# Fitting a nanobody to Sm protein F

The site on eukaryotic Sm protein F posed a mixed chemical problem. It brought together helix, strand and loop, with hydrophobic side chains lying among basic residues and polar backbone groups. A binder had to cover the greasy surface without stranding a charge or a hydrogen-bonding group away from water.

Target sequence: MAQLPLNPKPFLNGLTGKPVMIKLKWGMEYKGYLVSVDGYMNMQLANSEEFIDGTFTGNLGEILIRCNNVLYIRGVEDEDDGEDASMNT

Starting nanobody (VHH) sequence: EVKLVESGGGLVQPGGSLRLSCAASGSSFTFEYMGWYRQTPGKQRDLVADISSGGSTNYGDSVKGRFTISRDNTKNTVYLQMNSLKPEDTAVYYCYGIDENYVLYWGQGTQVTVSS

Co-folded model of the target and the binder:
């Protein structure tokens, strides 16, 4: 379904259960599955990975991201075939 | 890097007016949607107003008739004219934008305090 909502609440609800990338205003980025969004638009991520200046810095598991720290959020596509080197054609 | 920067907040007496601005820096692209949410301590964020790139507007019920949203697409800037301010309008006002690639951006917020 390509019907992402036009304002933040429906937008975030449409990403629930999907992989997202969240960049904080402080420069850290987190990639993970959006588990839940509360009424304050705080976000719980699962299987999260941290990136600083584009460099992977660690797996954090479950994290809570407060909305006031968020610079941006977007959906990311899963790599459903899992690798590209063995499938490089 | 793209950032949304709010300005224009402050202290104002009941019945007064303020004009908020929110400018996108670090990008030349136009947001499809821009708008404002507000949050008072201990409460959820509430929609104040939003505006599409084509000029279509939407307002929260508590601000209809008192607030006017507008935008300048050439500057990637959204404005909120707030008239007839009441103490219940006291909140942190957060700018947001949704771009053509469905990336949601948030500003850091600007405090508006309506108090005598």
């Amino acid at each position: 379904m390509a019907q992402l909502p036009l304002n933040p609440k429906p937008f975030l609800n449409g990403l629930t259960g999907k992989p997202v990338m969240i960049k904080l205003k402080w420069g850290m980025e987190y990639k993970g599955y959006l588990v839940s969004v509360d009424g304050y638009m705080n976000m719980q991520l699962a299987n999260s990975e941290e990136f600083i200046d584009g460099t992977f810095t660690g797996n954090l598991g479950e994290i809570l991201i407060r909305c006031n720290n968020v610079l941006y959020i977007r959906g990311v596509e899963d790599e459903d075939d899992g690798e590209d080197a063995s499938m490089n054609t | 890097e793209v950032k949304l920067v709010e300005s224009g907040g402050g202290l104002v007496q009941p019945g007064g007016s303020l004009r908020l601005s929110c400018a996108a820096s670090g990008s030349s692209f136009t947001f499809e949607y821009m708008g404002w949410y507000r949050q008072t301590p201990g409460k959820q964020r509430d929609l104040v107003a939003d505006i599409s790139s084509g000029g279509s507007t939407n307002y929260g019920d508590s601000v209809k008739g008192r607030f006017t949203i507008s935008r300048d697409n050439t500057k990637n800037t959204v404005y909120l004219q707030m008239n007839s301010l009441k103490p219940e309008d006291t909140a942190v006002y957060y700018c947001y934008g949704i771009d053509e690639n469905y990336v949601l951006y948030w500003g850091q917020g600007t405090q508006v305090t309506v108090s005598s």

All structures and binding effects described here were computed, and none was measured. Residues are numbered sequentially along each chain, not by an antibody scheme. Each mutant was made from the best binder so far, called the incumbent, and compared with it.

## 1. p.Tyr33Gln

The binder's Tyr33, in CDR1, lay against target Leu6. With p.Tyr33Gln present, the predicted hold on the target tightened, and this mutant became the incumbent.

Glutamine kept the Leu6 contact. Elsewhere, binder Tyr102 also reached target Leu6, while binder Tyr96 lost touch with target Asn7. The slimmer side chain may have let CDR3 settle differently against the target's N-terminal segment.

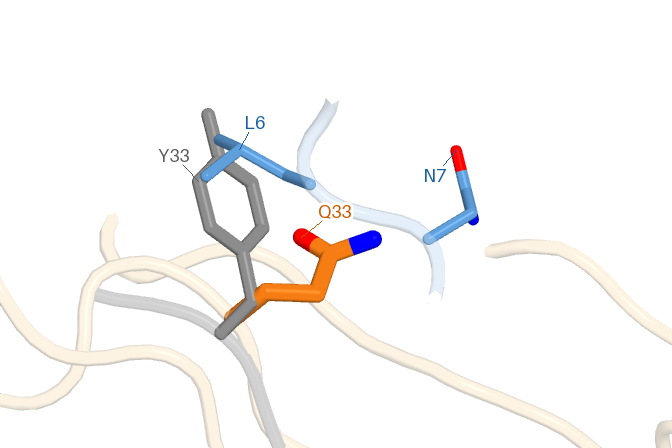
The p.Tyr33Gln site, with the old side chain in gray, the new one in orange, and target Leu6 and Asn7 in blue. Throughout, dashed lines are the polar contacts of just the one model drawn; the text goes by what most predictions agree on, which may be fewer bonds.

## 2. p.Leu104Asn

Leu104, in the binder's CDR3, nestled among target Pro8, Phe11, Leu12 and Ile73, and its backbone hydrogen-bonded to that of Ile73. The modelled grip of the p.Leu104Asn mutant loosened sharply, so leucine stayed.

The mutant could not be placed reliably on the target. Asparagine is close to leucine in size, but its amide was probably costly to bury among nonpolar side chains.

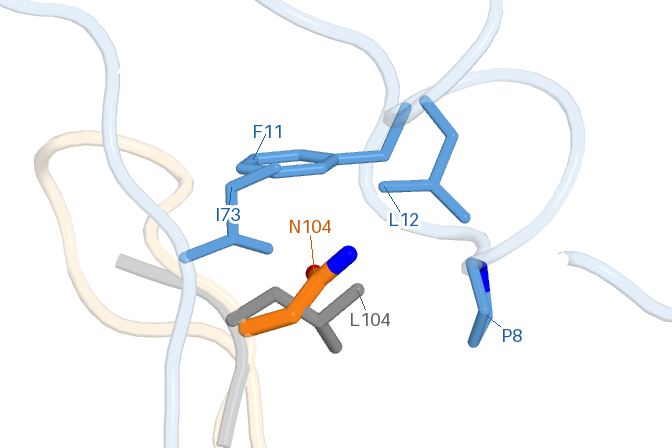
The p.Leu104Asn mutation overlaid on the incumbent's pose, with target Pro8, Phe11, Leu12 and Ile73.

## 3. p.Val103Asp

The binder's neighbouring Val103 rested on Tyr72 and Arg74 of a target strand. It seemed that p.Val103Asp left predicted affinity far lower, and the mutation was dropped.

Aspartate still touched Arg74, but formed no salt bridge and lost Tyr72. A nearby opposite charge apparently could not replace valine's nonpolar packing and its preference for an extended backbone.

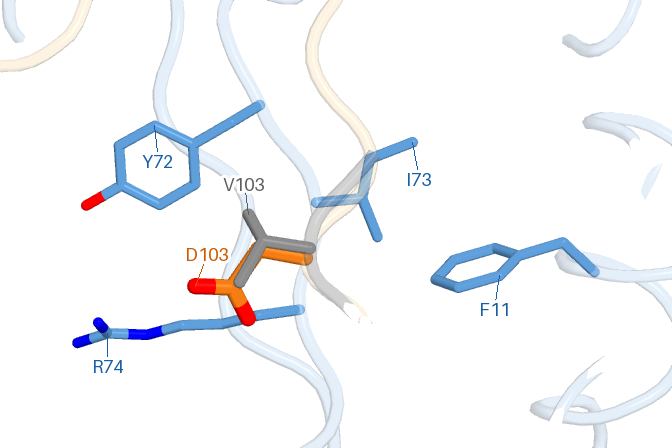
The p.Val103Asp mutation beside target Phe11, Tyr72, Ile73 and Arg74.

## 4. p.Tyr96Phe

Tyr96, in the binder's CDR3, leaned on target Pro8. After p.Tyr96Phe, computed affinity was roughly at parity with the incumbent, which was retained.

Phenylalanine met Pro8 too, suggesting that the hydroxyl added little in this background.

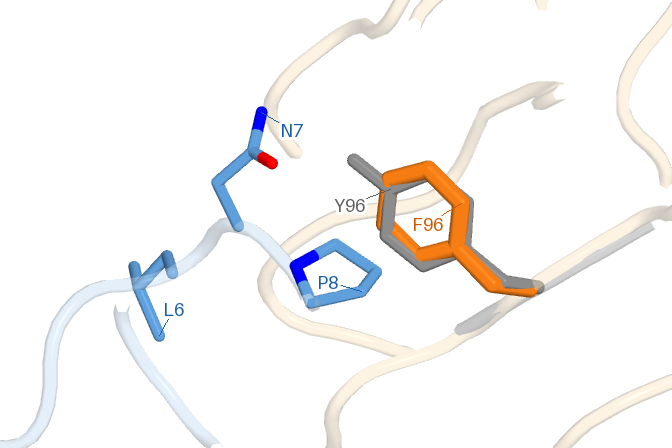
The p.Tyr96Phe mutation with target Leu6, Asn7 and Pro8.

## 5. p.Leu104Tyr

An aromatic ring replaced binder Leu104, amid target Pro8, Phe11, Leu12 and Ile73. The p.Leu104Tyr substitution greatly reduced predicted affinity and was discarded.

No dependable bound arrangement emerged, so there were no contacts to inspect. Tyrosine was plausibly too long and rigid for the space that leucine filled.

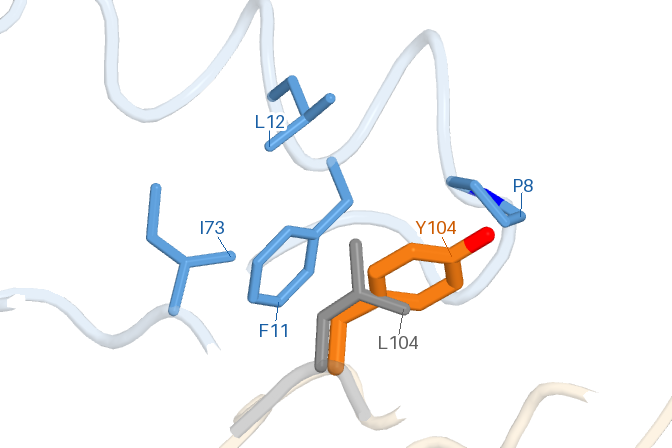
The p.Leu104Tyr mutation overlaid on the incumbent's pose, among target Pro8, Phe11, Leu12 and Ile73.

## 6. p.Leu104Ile

Within the same hydrophobic cluster, binder Leu104 was exchanged for its isomer. The binder bearing p.Leu104Ile was predicted to engage the target far less tightly than the incumbent did, and was set aside.

Isoleucine kept target Pro8, Phe11 and Leu12 and the backbone bond to Ile73, but no longer packed against Ile73. Binder Ile98 also lost target Phe11, although binder Tyr37 gained a hydrogen bond to target Asn7. Branching nearer the backbone probably spoiled the fit, so shape appeared to matter as well as hydrophobicity.

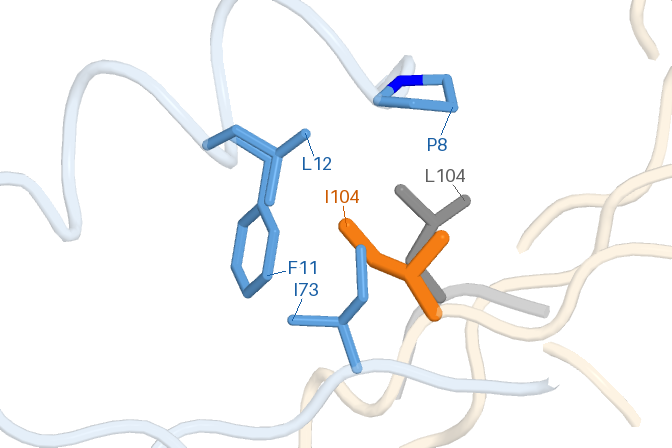
The p.Leu104Ile mutation among target Pro8, Phe11, Leu12 and Ile73.

## 7. p.Asp50Lys

The binder's Asp50, in CDR2, only grazed target Asn7. Once p.Asp50Lys reversed its charge, the predicted hold loosened greatly, and aspartate was kept.

The modelling gave no trustworthy complex, and so faint a contact did not explain the loss. The longer lysine may have crowded the interface or been repelled by the site's basic residues.

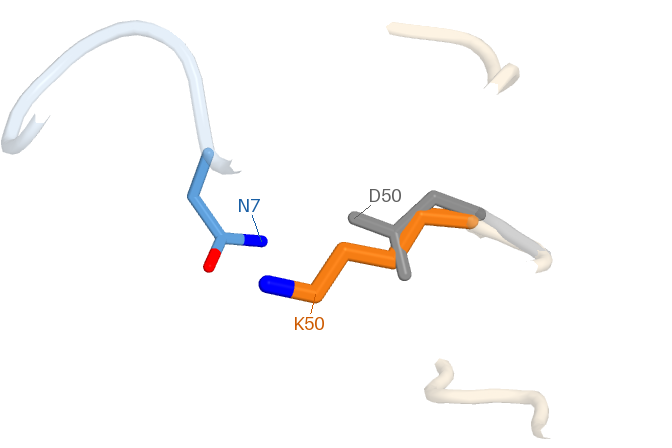
The p.Asp50Lys mutation overlaid on the incumbent's pose, near target Asn7.

## 8. p.Thr30Ile

Thr30, in the binder's CDR1, made no lasting contact with the target. The computed grip of the p.Thr30Ile mutant neither tightened nor loosened appreciably, and the incumbent stood.

Isoleucine likewise found no steady partner, which probably left its extra hydrophobic surface unused. A new contact between binder Tyr37 and target Lys9 brought no evident benefit.

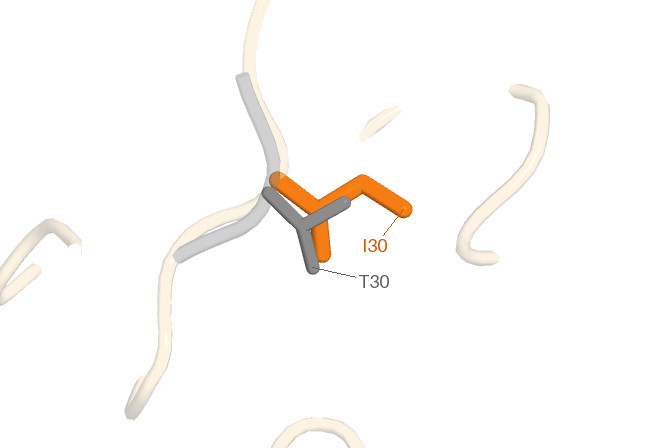
The p.Thr30Ile mutation, with no target residue close enough to draw.

## 9. p.Asp99Thr

The binder's Asp99 lay in CDR3 without a persistent target contact. It appeared that p.Asp99Thr left predicted affinity higher, and this mutant, still carrying Gln33, became the incumbent.

Threonine made no steady contact either, so the contacts did not explain the gain. Removing the charge or altering the loop's preferred shape might have helped indirectly.

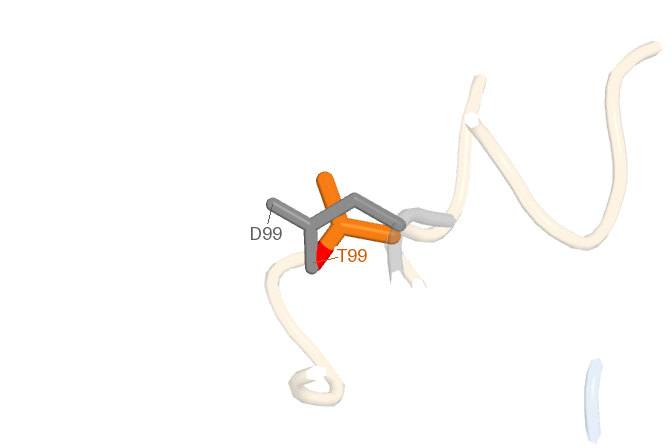
The p.Asp99Thr mutation, with no target residue near enough to be shown.

## 10. p.Gln33Tyr

Binder Gln33, which touched target Leu6, was returned to tyrosine. After p.Gln33Tyr, the binder showed a loss in predicted affinity relative to the incumbent, so glutamine remained.

Tyrosine touched target Pro5 as well as Leu6, and binder Tyr96 regained target Asn7. However, binder Arg45 lost its backbone hydrogen bond to target Lys9, and binder Ile98 and Tyr102 parted from target Leu6 and Gln3, respectively. The ring seemed to gain local contact at the expense of the wider interface.

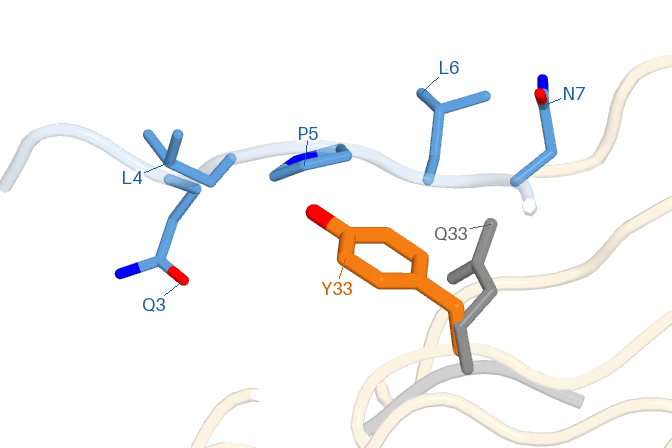
The p.Gln33Tyr mutation alongside target Gln3, Leu4, Pro5, Leu6 and Asn7.

## 11. p.Tyr96Leu

In this incumbent, binder Tyr96 both rested on target Pro8 and hydrogen-bonded to the backbone of target Leu6. The p.Tyr96Leu substitution steeply reduced computed affinity and was rejected.

Leucine kept Pro8 but not the hydrogen bond, and binder Trp106 traded target Pro8 for Ile73. Binder Gly42 lost its backbone bond to target Tyr40, and binder Tyr102 lost target Gln3. Since phenylalanine had been tolerated earlier, the missing ring was a likelier cause than the missing hydroxyl.

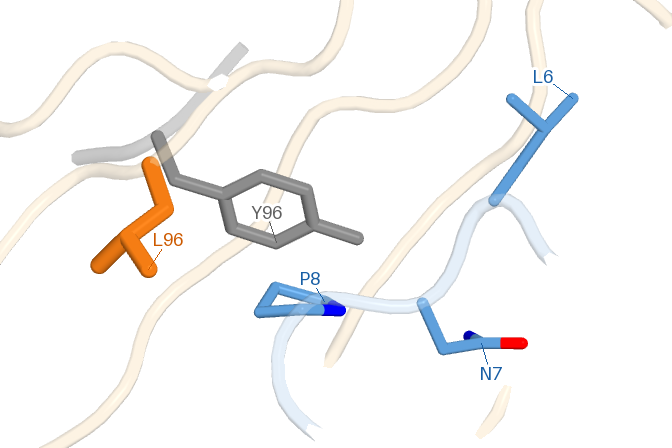
The p.Tyr96Leu mutation beside target Leu6, Asn7 and Pro8.

## 12. p.Tyr102Phe

Tyr102, in the binder's CDR3, spread across target Ala2, Gln3, Leu4, Leu6 and Phe11. The binder bearing p.Tyr102Phe was modelled as engaging the target about as tightly as the incumbent, which stayed.

Phenylalanine let go of Ala2 and Gln3 but held Leu4, Leu6 and Phe11, suggesting that the target's extreme N-terminus contributed little.

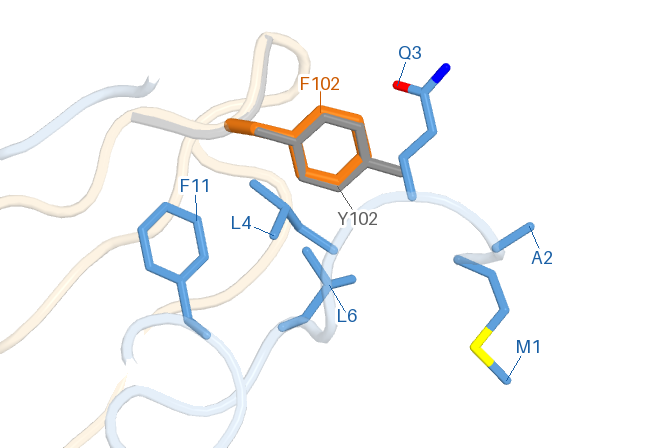
The p.Tyr102Phe mutation with target Met1, Ala2, Gln3, Leu4, Leu6 and Phe11.

## 13. p.Tyr96Trp

A larger ring system replaced binder Tyr96, the partner of target Pro8 and the Leu6 backbone. With p.Tyr96Trp present, the predicted hold was about unchanged, and tyrosine was retained.

Tryptophan lost the hydrogen bond but covered target Asn7 and Pro8. Binder Glu32 and Leu47 gained target Leu4 and Asn7, respectively, and the backbone of binder Arg45 switched its bond from target Lys9 to Gly39. Binder Gly42 and Ile98 lost their respective links to target Tyr40 and Leu6. These shifts may have balanced out, with an aromatic face still against the proline.

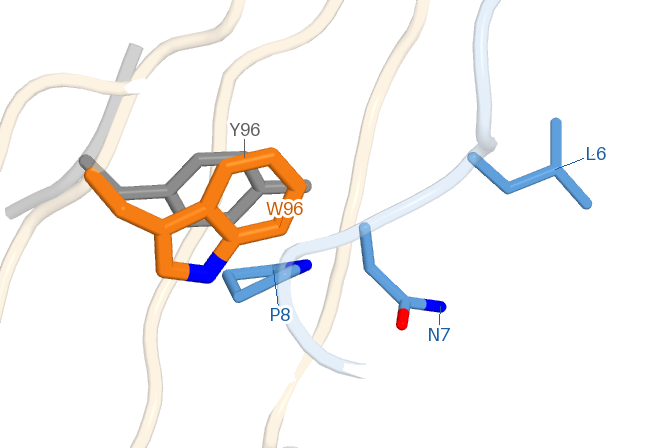
The p.Tyr96Trp mutation near target Leu6, Asn7 and Pro8.

## 14. p.Tyr102Arg

Binder Tyr102, lying across the target's N-terminal segment and Phe11, was swapped for a cation. The predicted grip of the p.Tyr102Arg mutant was neither clearly tighter nor looser, leaving the incumbent in place.

Arginine touched target Leu4, Leu6 and Phe11 and hydrogen-bonded to the Leu4 backbone, while binder Glu32 reached target Leu6. Its hydrocarbon stem and flat head probably stood in for the ring.

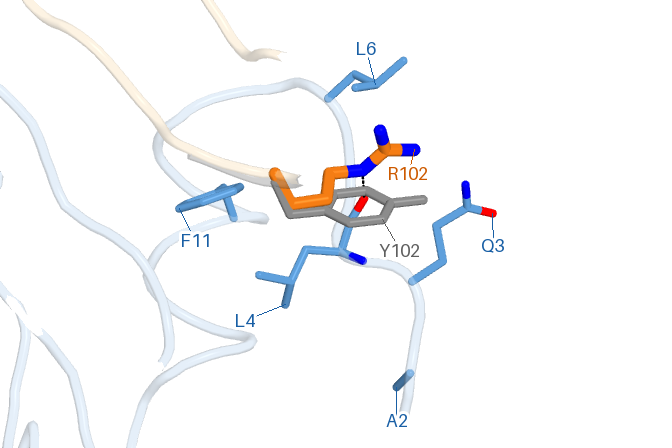
The p.Tyr102Arg mutation with target Ala2, Gln3, Leu4, Leu6 and Phe11.

## 15. p.Tyr105Phe

Tyr105, in the binder's CDR3, lay along target Leu71 and Tyr72. It seemed that p.Tyr105Phe left computed affinity about where it was, and the mutation was not adopted.

Phenylalanine kept only Tyr72, while binder Tyr102 gained a hydrogen bond to target Gln3. The hydroxyl at position 105 appeared dispensable.

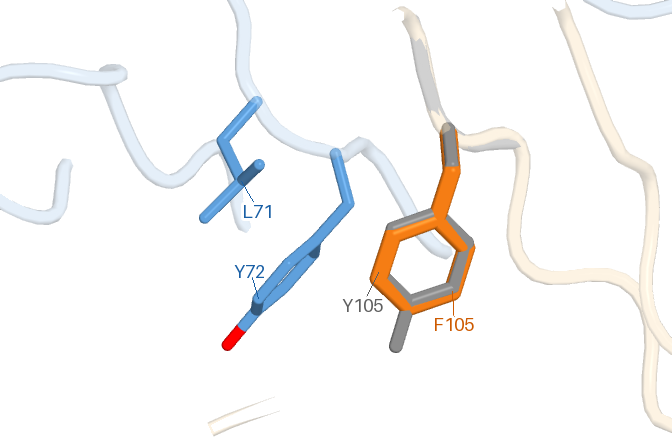
The p.Tyr105Phe mutation beside target Leu71 and Tyr72.

## 16. p.Tyr96Arg

A flexible, charged side chain replaced binder Tyr96 next to target Pro8 and the Leu6 backbone. After p.Tyr96Arg, the binder showed a large loss in predicted affinity, and the incumbent was kept.

The mutant's position on the target remained uncertain. Like leucine, arginine lacked the aromatic ring that seemed to suit Pro8, and burying its charge may have added a penalty.

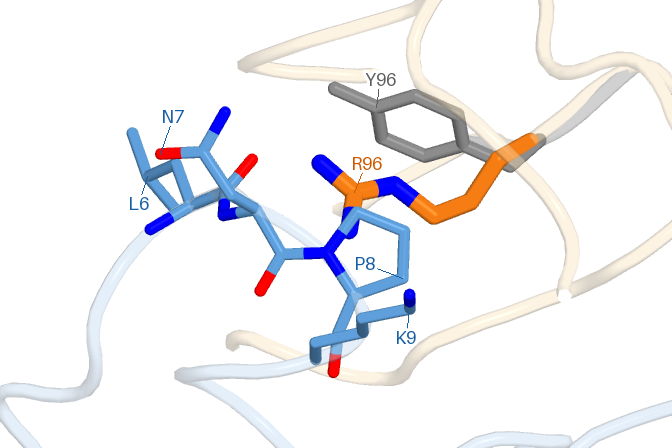
The p.Tyr96Arg mutation overlaid on the incumbent's pose, with target Leu6, Asn7, Pro8 and Lys9.

## What the predictions favored

The best design carried p.Tyr33Gln and p.Asp99Thr. It was predicted to bind far better than the starting nanobody, through a confidently modelled interface.

Final sequence: EVKLVESGGGLVQPGGSLRLSCAASGSSFTFEQMGWYRQTPGKQRDLVADISSGGSTNYGDSVKGRFTISRDNTKNTVYLQMNSLKPEDTAVYYCYGITENYVLYWGQGTQVTVSS

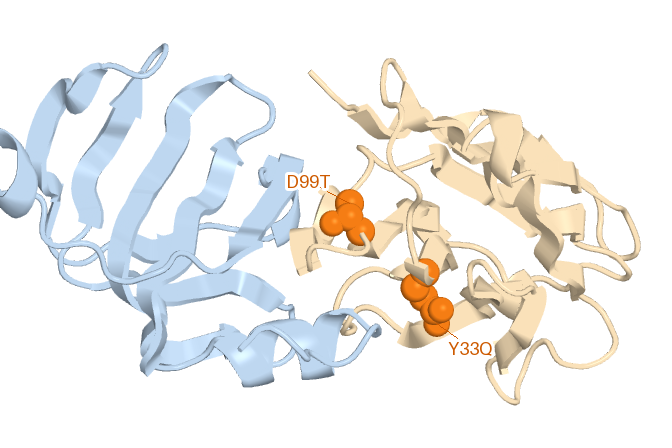
The whole final complex, with the target in pale blue, the binder in pale orange, and binder Gln33 and Thr99 side chains as orange spheres.

CDR3 and the framework carried most of the modelled interface. Binder Leu104 and Trp106 paired backbone to backbone with target Ile73 and Leu71, while binder Tyr37, Arg45 and Trp106 gathered around target Met41. Those framework residues were never mutated, so their preferences remained untested.

On the binder, the predictions favored leucine at 104, valine over aspartate at 103, and an aromatic ring at 96. They preferred glutamine to tyrosine at 33, threonine to aspartate at 99, and aspartate to lysine at 50, where the final design hydrogen-bonded to target Asn7. Position 102 accepted aromatic or arginine side chains that reached target Leu4, Leu6 and Phe11, and position 105 did not need its hydroxyl. The changes to avoid were a polar, bulkier or differently branched residue at 104, a nonaromatic residue at 96, a negative charge at 103 and a positive one at 50.